The target is a Dickkopf N-terminal cysteine-rich domain-containing protein from Polyangiaceae, possibly a single domain of it: MKQLVWSLPLAFLLACGAGTGSSGSDNGEGGSGGEGGNDPGPSSSSTSSSSTSSSSSSTSSGPSGLTEMDRLQVFCEKTMLAGCPAWFSSTAQCVDIMSKTQTDLCQDKWVAETDCLGKTQAGDWTCNGAGEPEVVGTICRDEYGFGSYCRITVATPACYGAACMYDSDCSGESKCNEATEHCVESSAQCGGLPCKYNADCPSAFKCNDALGQCVLP

The starting design is a 70-residue minibinder: MKIFKAIKDGKNYIAEVDVEQGTIIVDIDDLDNPIQINLPFDIANDDEKIKDFIDIGMKYTGDDVTFEKV

This is the structural model for those sequences.
């Protein structure tokens, strides 16, 4: 009966898997808890916040005035209410990993997700068959679902790579998606990725003008 | 292979789920191109969660449609 120990590894590794393929980034970049990135300078000087939270026009810091750190805390505290065995092992770990998965592409979904999740209580959560948190009934179902879908399916590294202006800014066979201004691998599976032109999509996809999204031909 | 269907505005939607390949292909009567949704590995054995994931994925692209397993 070692459910917590044995059921954690796979999904937890996937949730943490940035650095080593599965469970990297527990402290992010390693034994660098005192790493300059975290010293008060960057975070307290707001210089480091310029790209993620201070893109000015998205200044809605959330309808409740939530900072990005507040939103991370909300997401992690609320999803951990379910106590699911295949989720993060601590709120701090959840915050660390989730802070590294945020993208401009999913920002509006993330704001809506965290605004809604902030209203949830323990009774609103359960564990799915994979041991991961899900909401009970319909509370925040769309907001949580859209945020998760964007992160897992749309804003993948293969579909939302390095920032770019031109195809030449992208390595290998990747091309610049002009709608997202991020590189896209030509062989990637990027259904739902924003686009303006067929060339913005991976080679197996085309841009649906009505949706503004990559679809299969 | 699992199959889910929906009807909306007189159009038939057919979602074919290949759990081995981890794909969901949604075909719609008047749509020339099917929609691909990647199936998360961790829900592949839970039909109700697959249905919910298909519903959310379609709604994410702007199509508020609800599927039922065949």

The site has two main parts. The binder's first helix rests on a helical face of the target that includes D142, F146 and Y149, while its fourth strand runs past target Q189 and L216. All structures and outcomes described here are model predictions, and none comes from an experiment. Each mutant is built on the running best and compared with it. Residues belong to the binder unless marked as the target's.

## Mutant 1

The swaps are F to P at position 41 and D to F at position 63, both in loops. F41 grazes target L10, and D63 has no stable partner. Together they greatly strengthen predicted binding, and this mutant becomes the running best. F63 lies against target L211, while P41 makes no lasting contact. Covering a leucine with an aromatic ring plausibly helps, but the two swaps are not tested separately.

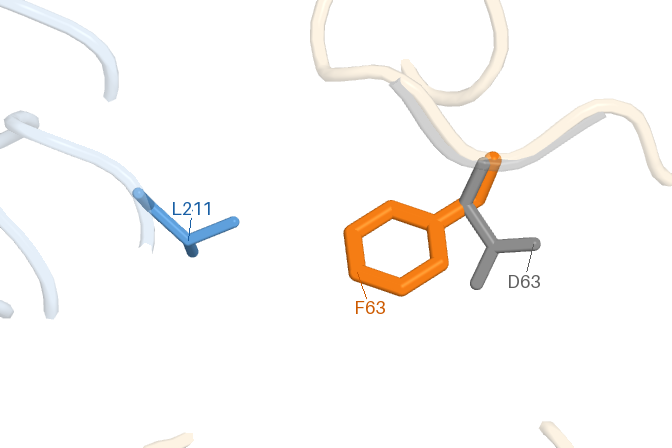
D to F at position 63 beside target L211, with the old side chain gray, the new one orange and target residues blue. Dashes in these pictures mark polar contacts in a single prediction; only those that persist from model to model count as bonds in the text.

## Mutant 2

The swap is I to W at position 37, where the fourth strand meets target Y149. This variant is predicted to bind far worse and is dropped. W37 hydrogen-bonds to target Y149 and touches target G191, but P34 loses target L216. The bulky ring may disturb how the strand sits.

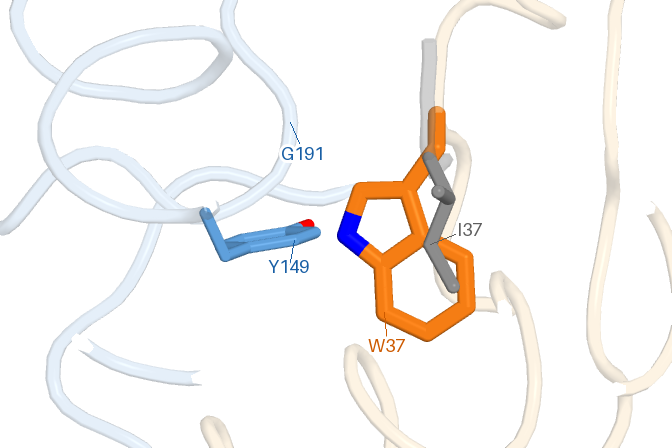
I to W at position 37, with target Y149 and G191.

## Mutant 3

This mutant combines I to L at position 25, N to Y at position 38 and D to N at position 52. Strand residues I25 and N38 respectively touch target L216 and hydrogen-bond to the backbone of target Q189; helical D52 has no regular partner. Predicted affinity falls sharply, and the running best stands. The binder cannot be placed reliably, so contacts offer no explanation.

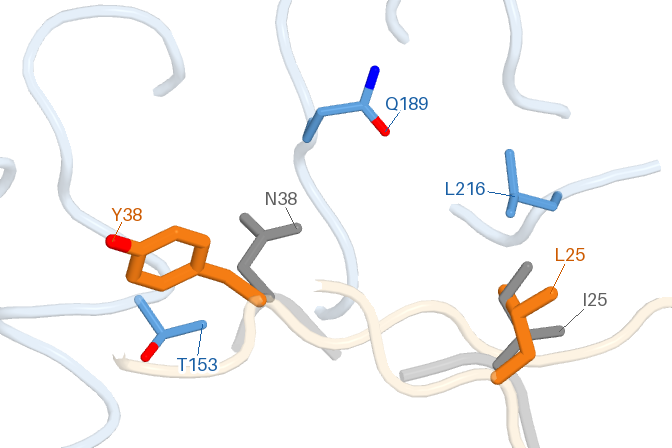
N to Y at position 38 and I to L at position 25, with target T153, Q189 and L216.

## Mutant 4

The swap is D to R at position 42, a loop residue that brushes target L10. The binder ends up binding better in the prediction, and R42 is carried forward. It lightly touches target E132, and the binder shifts so that Q36 and N38 hydrogen-bond to the target backbone at G191 and T153. D42 lies near target E132 in the starting design, so relief of charge repulsion is a likely contributor.

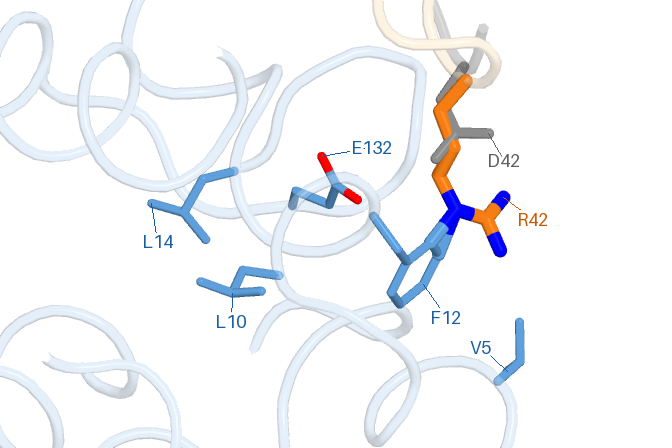
D to R at position 42, with target residues including L10 and E132.

## Mutant 5

The swap is I to A at position 37, shortening the side chain that rests on target Y149. It is a large loss for predicted binding, so I37 stays. A37 only skims target Y149 and T153, the binder moves, and N38 loses its hydrogen bond to target T153. A methyl group is probably too short to support the strand against the tyrosine.

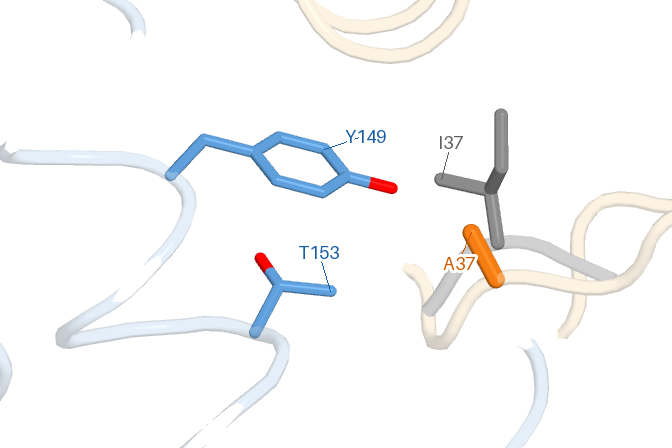
I to A at position 37, with target Y149 and T153.

## Mutant 6

The swaps are Q to N at position 36 and D to M at position 52. Q36, on the fourth strand, hydrogen-bonds to the backbone of target G191 and touches target F205 and L216; D52 is unengaged. The pair weakens modelled binding and is set aside. N36 keeps the packing without the hydrogen bond, M52 finds no partner, and N38 and F53 lose contacts with target T153. The shorter amide may lack reach, although an effect of M52 is not excluded.

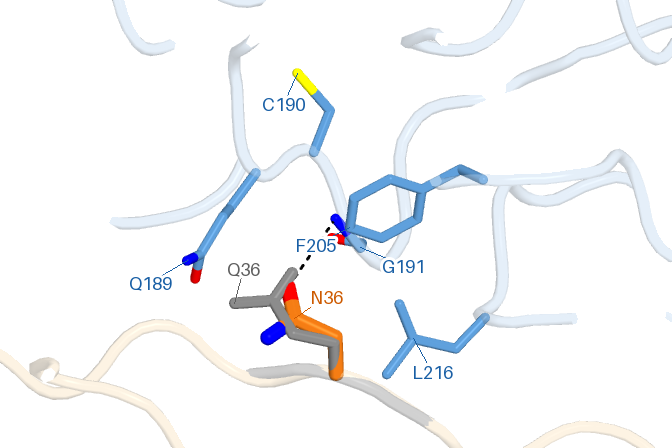
Q to N at position 36, with target residues including G191, F205 and L216.

## Mutant 7

The swaps are L to K at position 31, I to L at position 37 and D to R at position 52. Loop residue L31 brushes target N208, I37 meets target Y149, and D52 has no partner. The computed interface binds far worse, and none of the swaps is kept. R52 pairs with target E134 but approaches the like-charged target R141. K31 makes no stable contact, L37 hardly reaches target Y149, and N33 and Q36 lose hydrogen bonds as the binder moves. These losses may outweigh the new salt bridge.

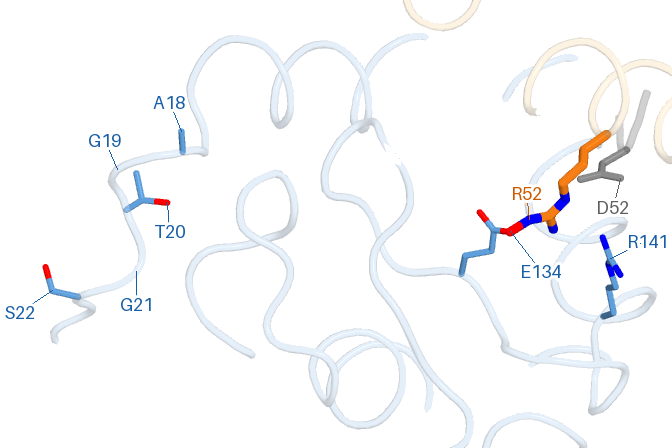
D to R at position 52, with target residues including E134 and R141.

## Mutant 8

This mutant carries N to G at position 33, P to K at position 34 and I to M at position 37. Loop residue N33 hydrogen-bonds to target N208 and L216, P34 touches target L216 and bonds to its backbone, and I37 meets target Y149. The combination raises predicted affinity and becomes the running best. G33 makes only glancing contacts, K34 keeps the backbone bond, and M37 stays on target Y149. Nearby, D32 gains a salt bridge with target K206 and a backbone hydrogen bond to target N208. A more flexible turn may permit this, but no single swap can be credited.

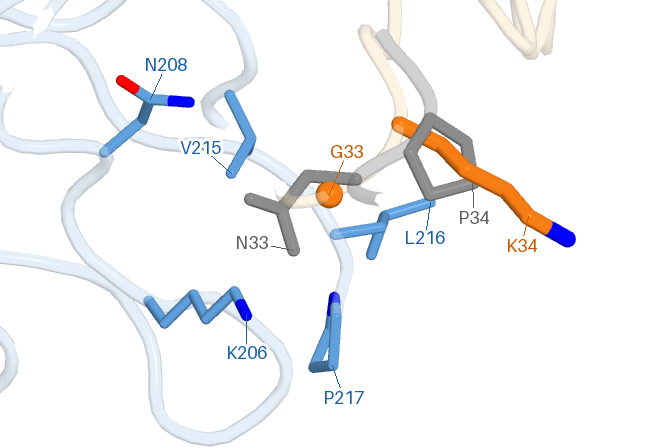
N to G at position 33 and P to K at position 34, with target K206, N208, V215, L216 and P217.

## Mutant 9

The swap is D to L at position 32, replacing the loop residue that engages target K206 and N208. The binder is expected to bind about as well as before, and D32 stays. In a shifted pose, L32 lacks the salt bridge but keeps the backbone bond to target N208. The charge pair may add little, as is common where water competes.

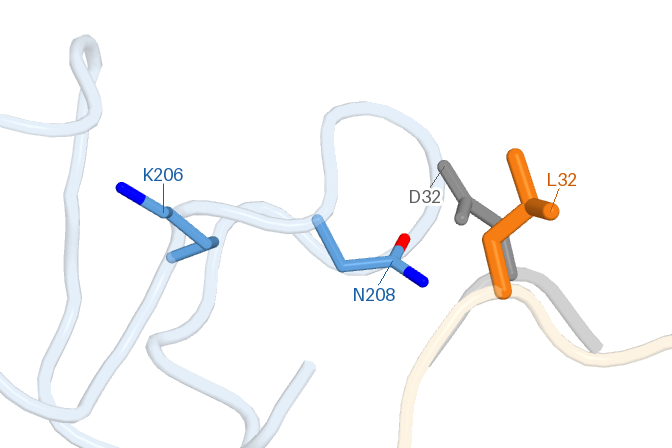
D to L at position 32, with target K206 and N208.

## Mutant 10

The swap is K to E at position 59, where the helical lysine pairs with target D142 and lies on target F146. It is essentially neutral for predicted binding, and K59 is retained. E59 sits near the like charge of target D142 but still touches target F146. The accompanying shift of the binder may soften the repulsion.

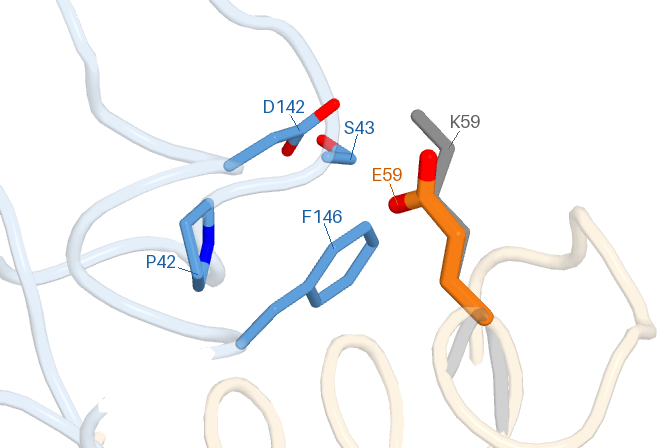
K to E at position 59, with the old binder laid onto the new pose and target residues including D142 and F146.

## Mutant 11

The swaps are L to K at position 31, F to I at position 53 and Y to H at position 60. L31 grazes target N208 and L211. On the helix, F53 contacts target W6, Y149 and T153, while Y60 sits among target K109, F146, Y149, C150 and V154. The set weakens predicted binding and is dropped. I53 only skims target Y149, and M37 loses its packing there as the binder moves. H60 keeps target Y149 and V154 and hydrogen-bonds to target G192 and Q213, while the K31 backbone bonds to target K206. The new polar contacts seem not to repay the lost aromatic packing.

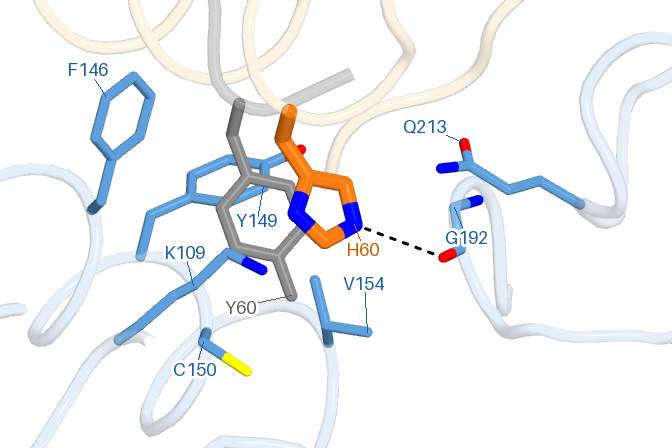
Y to H at position 60, with target residues including F146, Y149, G192 and Q213.

## Mutant 12

The swaps, both in the helix, are K to S at position 49 and Y to Q at position 60. K49 brushes target V5 and W6, and Y60 covers the patch around target F146. This variant is modelled to bind about the same, so the running best stands. Q60 keeps target K109, F146 and Y149, and S49 grazes target N128 and G129. New contacts from P40 to target I152 and from D46 to target G129 may offset the missing ring.

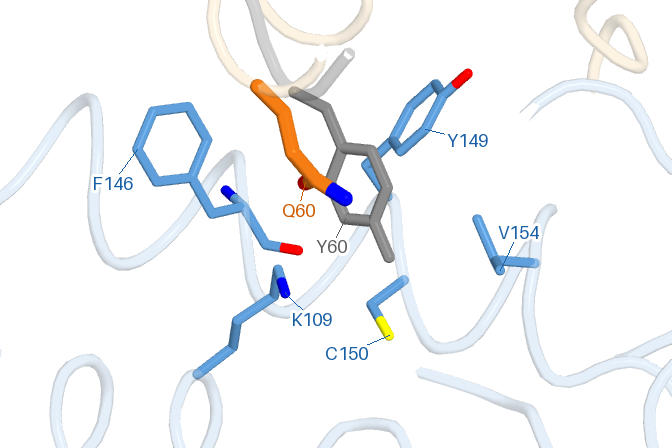
Y to Q at position 60, with target K109, F146, Y149, C150 and V154.

## Mutant 13

The swaps are I to R at position 25 and R to M at position 42. I25 rests on target L216, and in the running best R42 forms a salt bridge with target E132. The pair lowers computed affinity and is not kept. R25 still touches target L216, and M42 meets target L10, L13 and A130, but the binder shifts and Q36 loses target Q189 and G191. Either the lost charge pair or the loosened strand could be responsible.

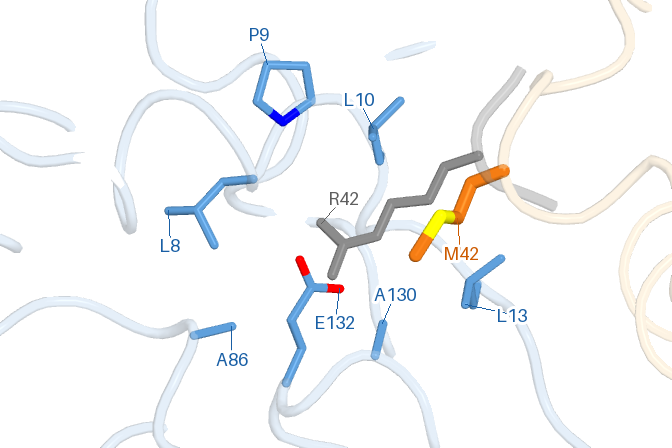
R to M at position 42, with target residues including L10, L13, A130 and E132.

## Mutant 14

The swaps are I to P at position 43, K to I at position 59 and F to Y at position 63. Loop residue I43 touches target W6, K59 engages target D142 and F146, and F63 covers target L211. The binder ends up with weaker predicted binding, and the running best stands. In a shifted pose, P43 loses target W6, I59 keeps only target F146, and Y63 stays on target L211. Since mutant 10 tolerates losing the salt bridge at position 59, the lost tryptophan contact is a plausible but unisolated cause.

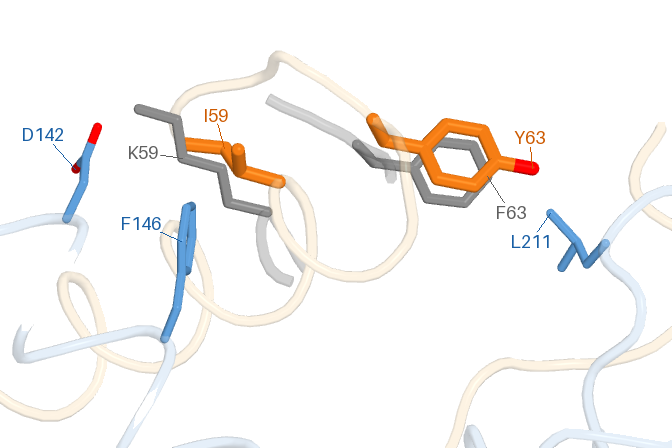
K to I at position 59 and F to Y at position 63, with target D142, F146 and L211.

## Mutant 15

This mutant combines M to F at position 37, N to P at position 38 and R to S at position 42. The old residues engage target Y149, Q189 and E132, respectively. The combination is a loss for modelled binding and is discarded. F37 stays on target Y149 as the binder moves, P38 trades the hydrogen bond for contact with target T153, and S42 has no partner. The missing polar links may both matter, and proline often distorts a strand.

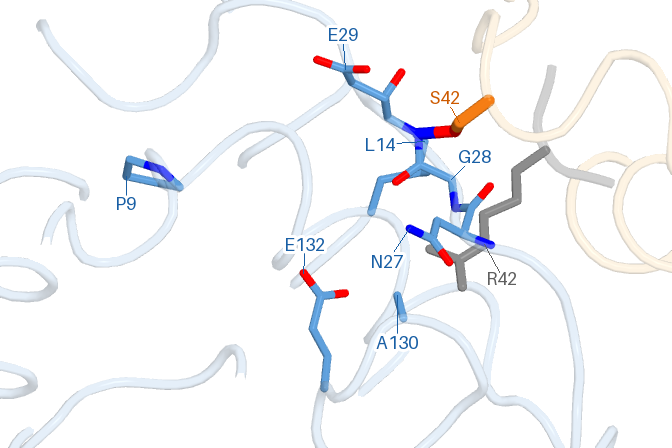
R to S at position 42, with target residues including A130 and E132.

## Mutant 16

The swaps are D to T at position 32 and M to L at position 37. D32 engages target K206 and N208, and M37 lies on target Y149. Together they weaken predicted binding, and neither is kept. T32 retains only the backbone bond to target N208, L37 scarcely meets target Y149, and Q36 loses target G191 as the pose changes. Because mutant 9 tolerates losing the salt bridge, suspicion falls on the shape of leucine, which also packs poorly here in mutant 7.

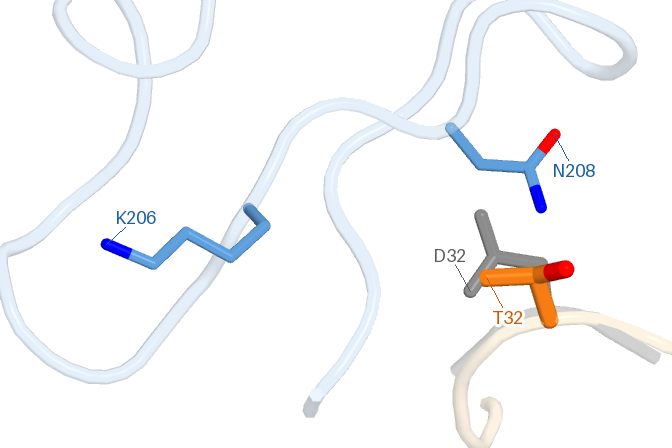
D to T at position 32, with target K206 and N208.

## Mutant 17

The swap is P to I at position 41, a loop site with no lasting target contact. The variant is predicted to bind much as before, and P41 stays. I41 also finds no partner, which suggests that the gain in mutant 1 does not require proline specifically.

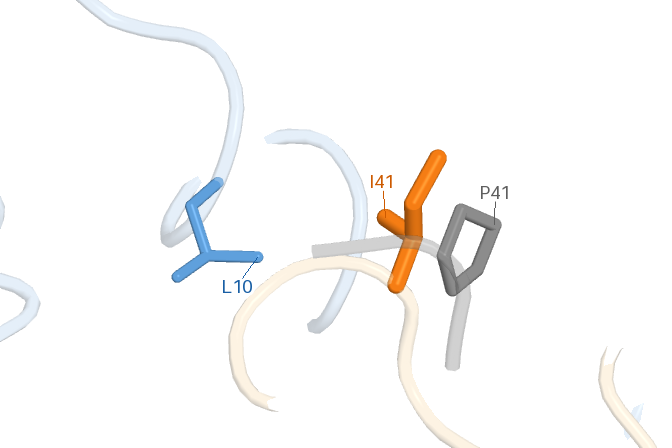
P to I at position 41, with target L10.

## Mutant 18

The swap is P to L at position 40, where the loop proline has no stable partner. It leaves expected affinity about unchanged and is not adopted. The binder shifts, and L40 brushes target I152 and T153, probably too lightly to matter.

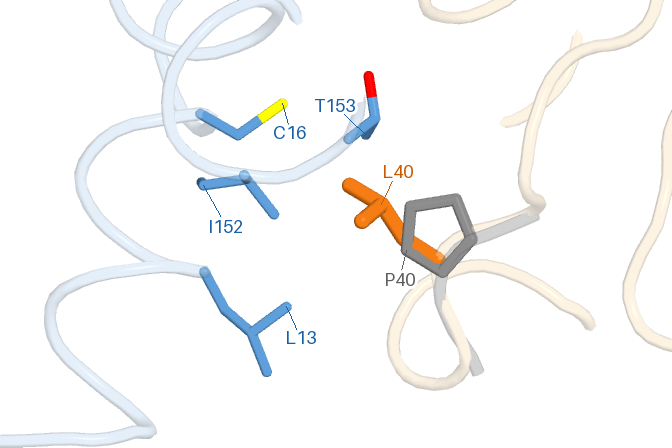
P to L at position 40, with the old binder laid onto the new pose and target L13, C16, I152 and T153.

## What the predictions favor

The overall best is mutant 8, which is predicted to bind far better than the start, with a confidently modelled interface. It differs from the start by carrying G33, K34, M37, P41, R42 and F63.

Its sequence is: MKIFKAIKDGKNYIAEVDVEQGTIIVDIDDLDGKIQMNLPPRIANDDEKIKDFIDIGMKYTGFDVTFEKV

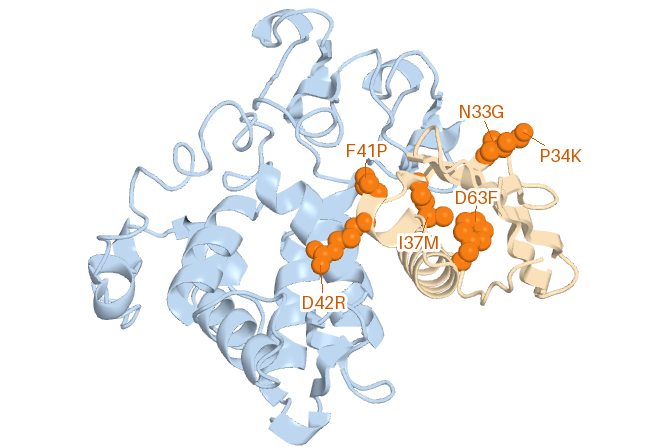
The final complex, with the target pale blue, the binder pale orange and side chains that differ from the start as orange spheres.

The predictions favor a closely seated fourth strand. The K34 backbone bonds to target L216, which I25 also touches, and the amides of Q36 and N38 reach the target backbone at G191 and Q189. Position 37 suits methionine or isoleucine against target Y149. Alanine and tryptophan each cost heavily there, and leucine and phenylalanine appear only in combinations predicted to bind worse.

Around the strand, the favored design places hydrophobic I43, F53 and I56 on the aromatic surface of target W6, F146 and Y149, and F63 on target L211. Y60 adds packing, although glutamine is tolerated there alongside S49. Near target E132, position 42 favors arginine over aspartate. By contrast, the salt bridges at positions 32 and 59 each appear dispensable, and positions 40 and 41 accept the aliphatic swaps tried. The predictions argue mainly against swaps that loosen the strand's hydrogen bonds or thin the packing on target W6 and Y149, even when they add contacts elsewhere.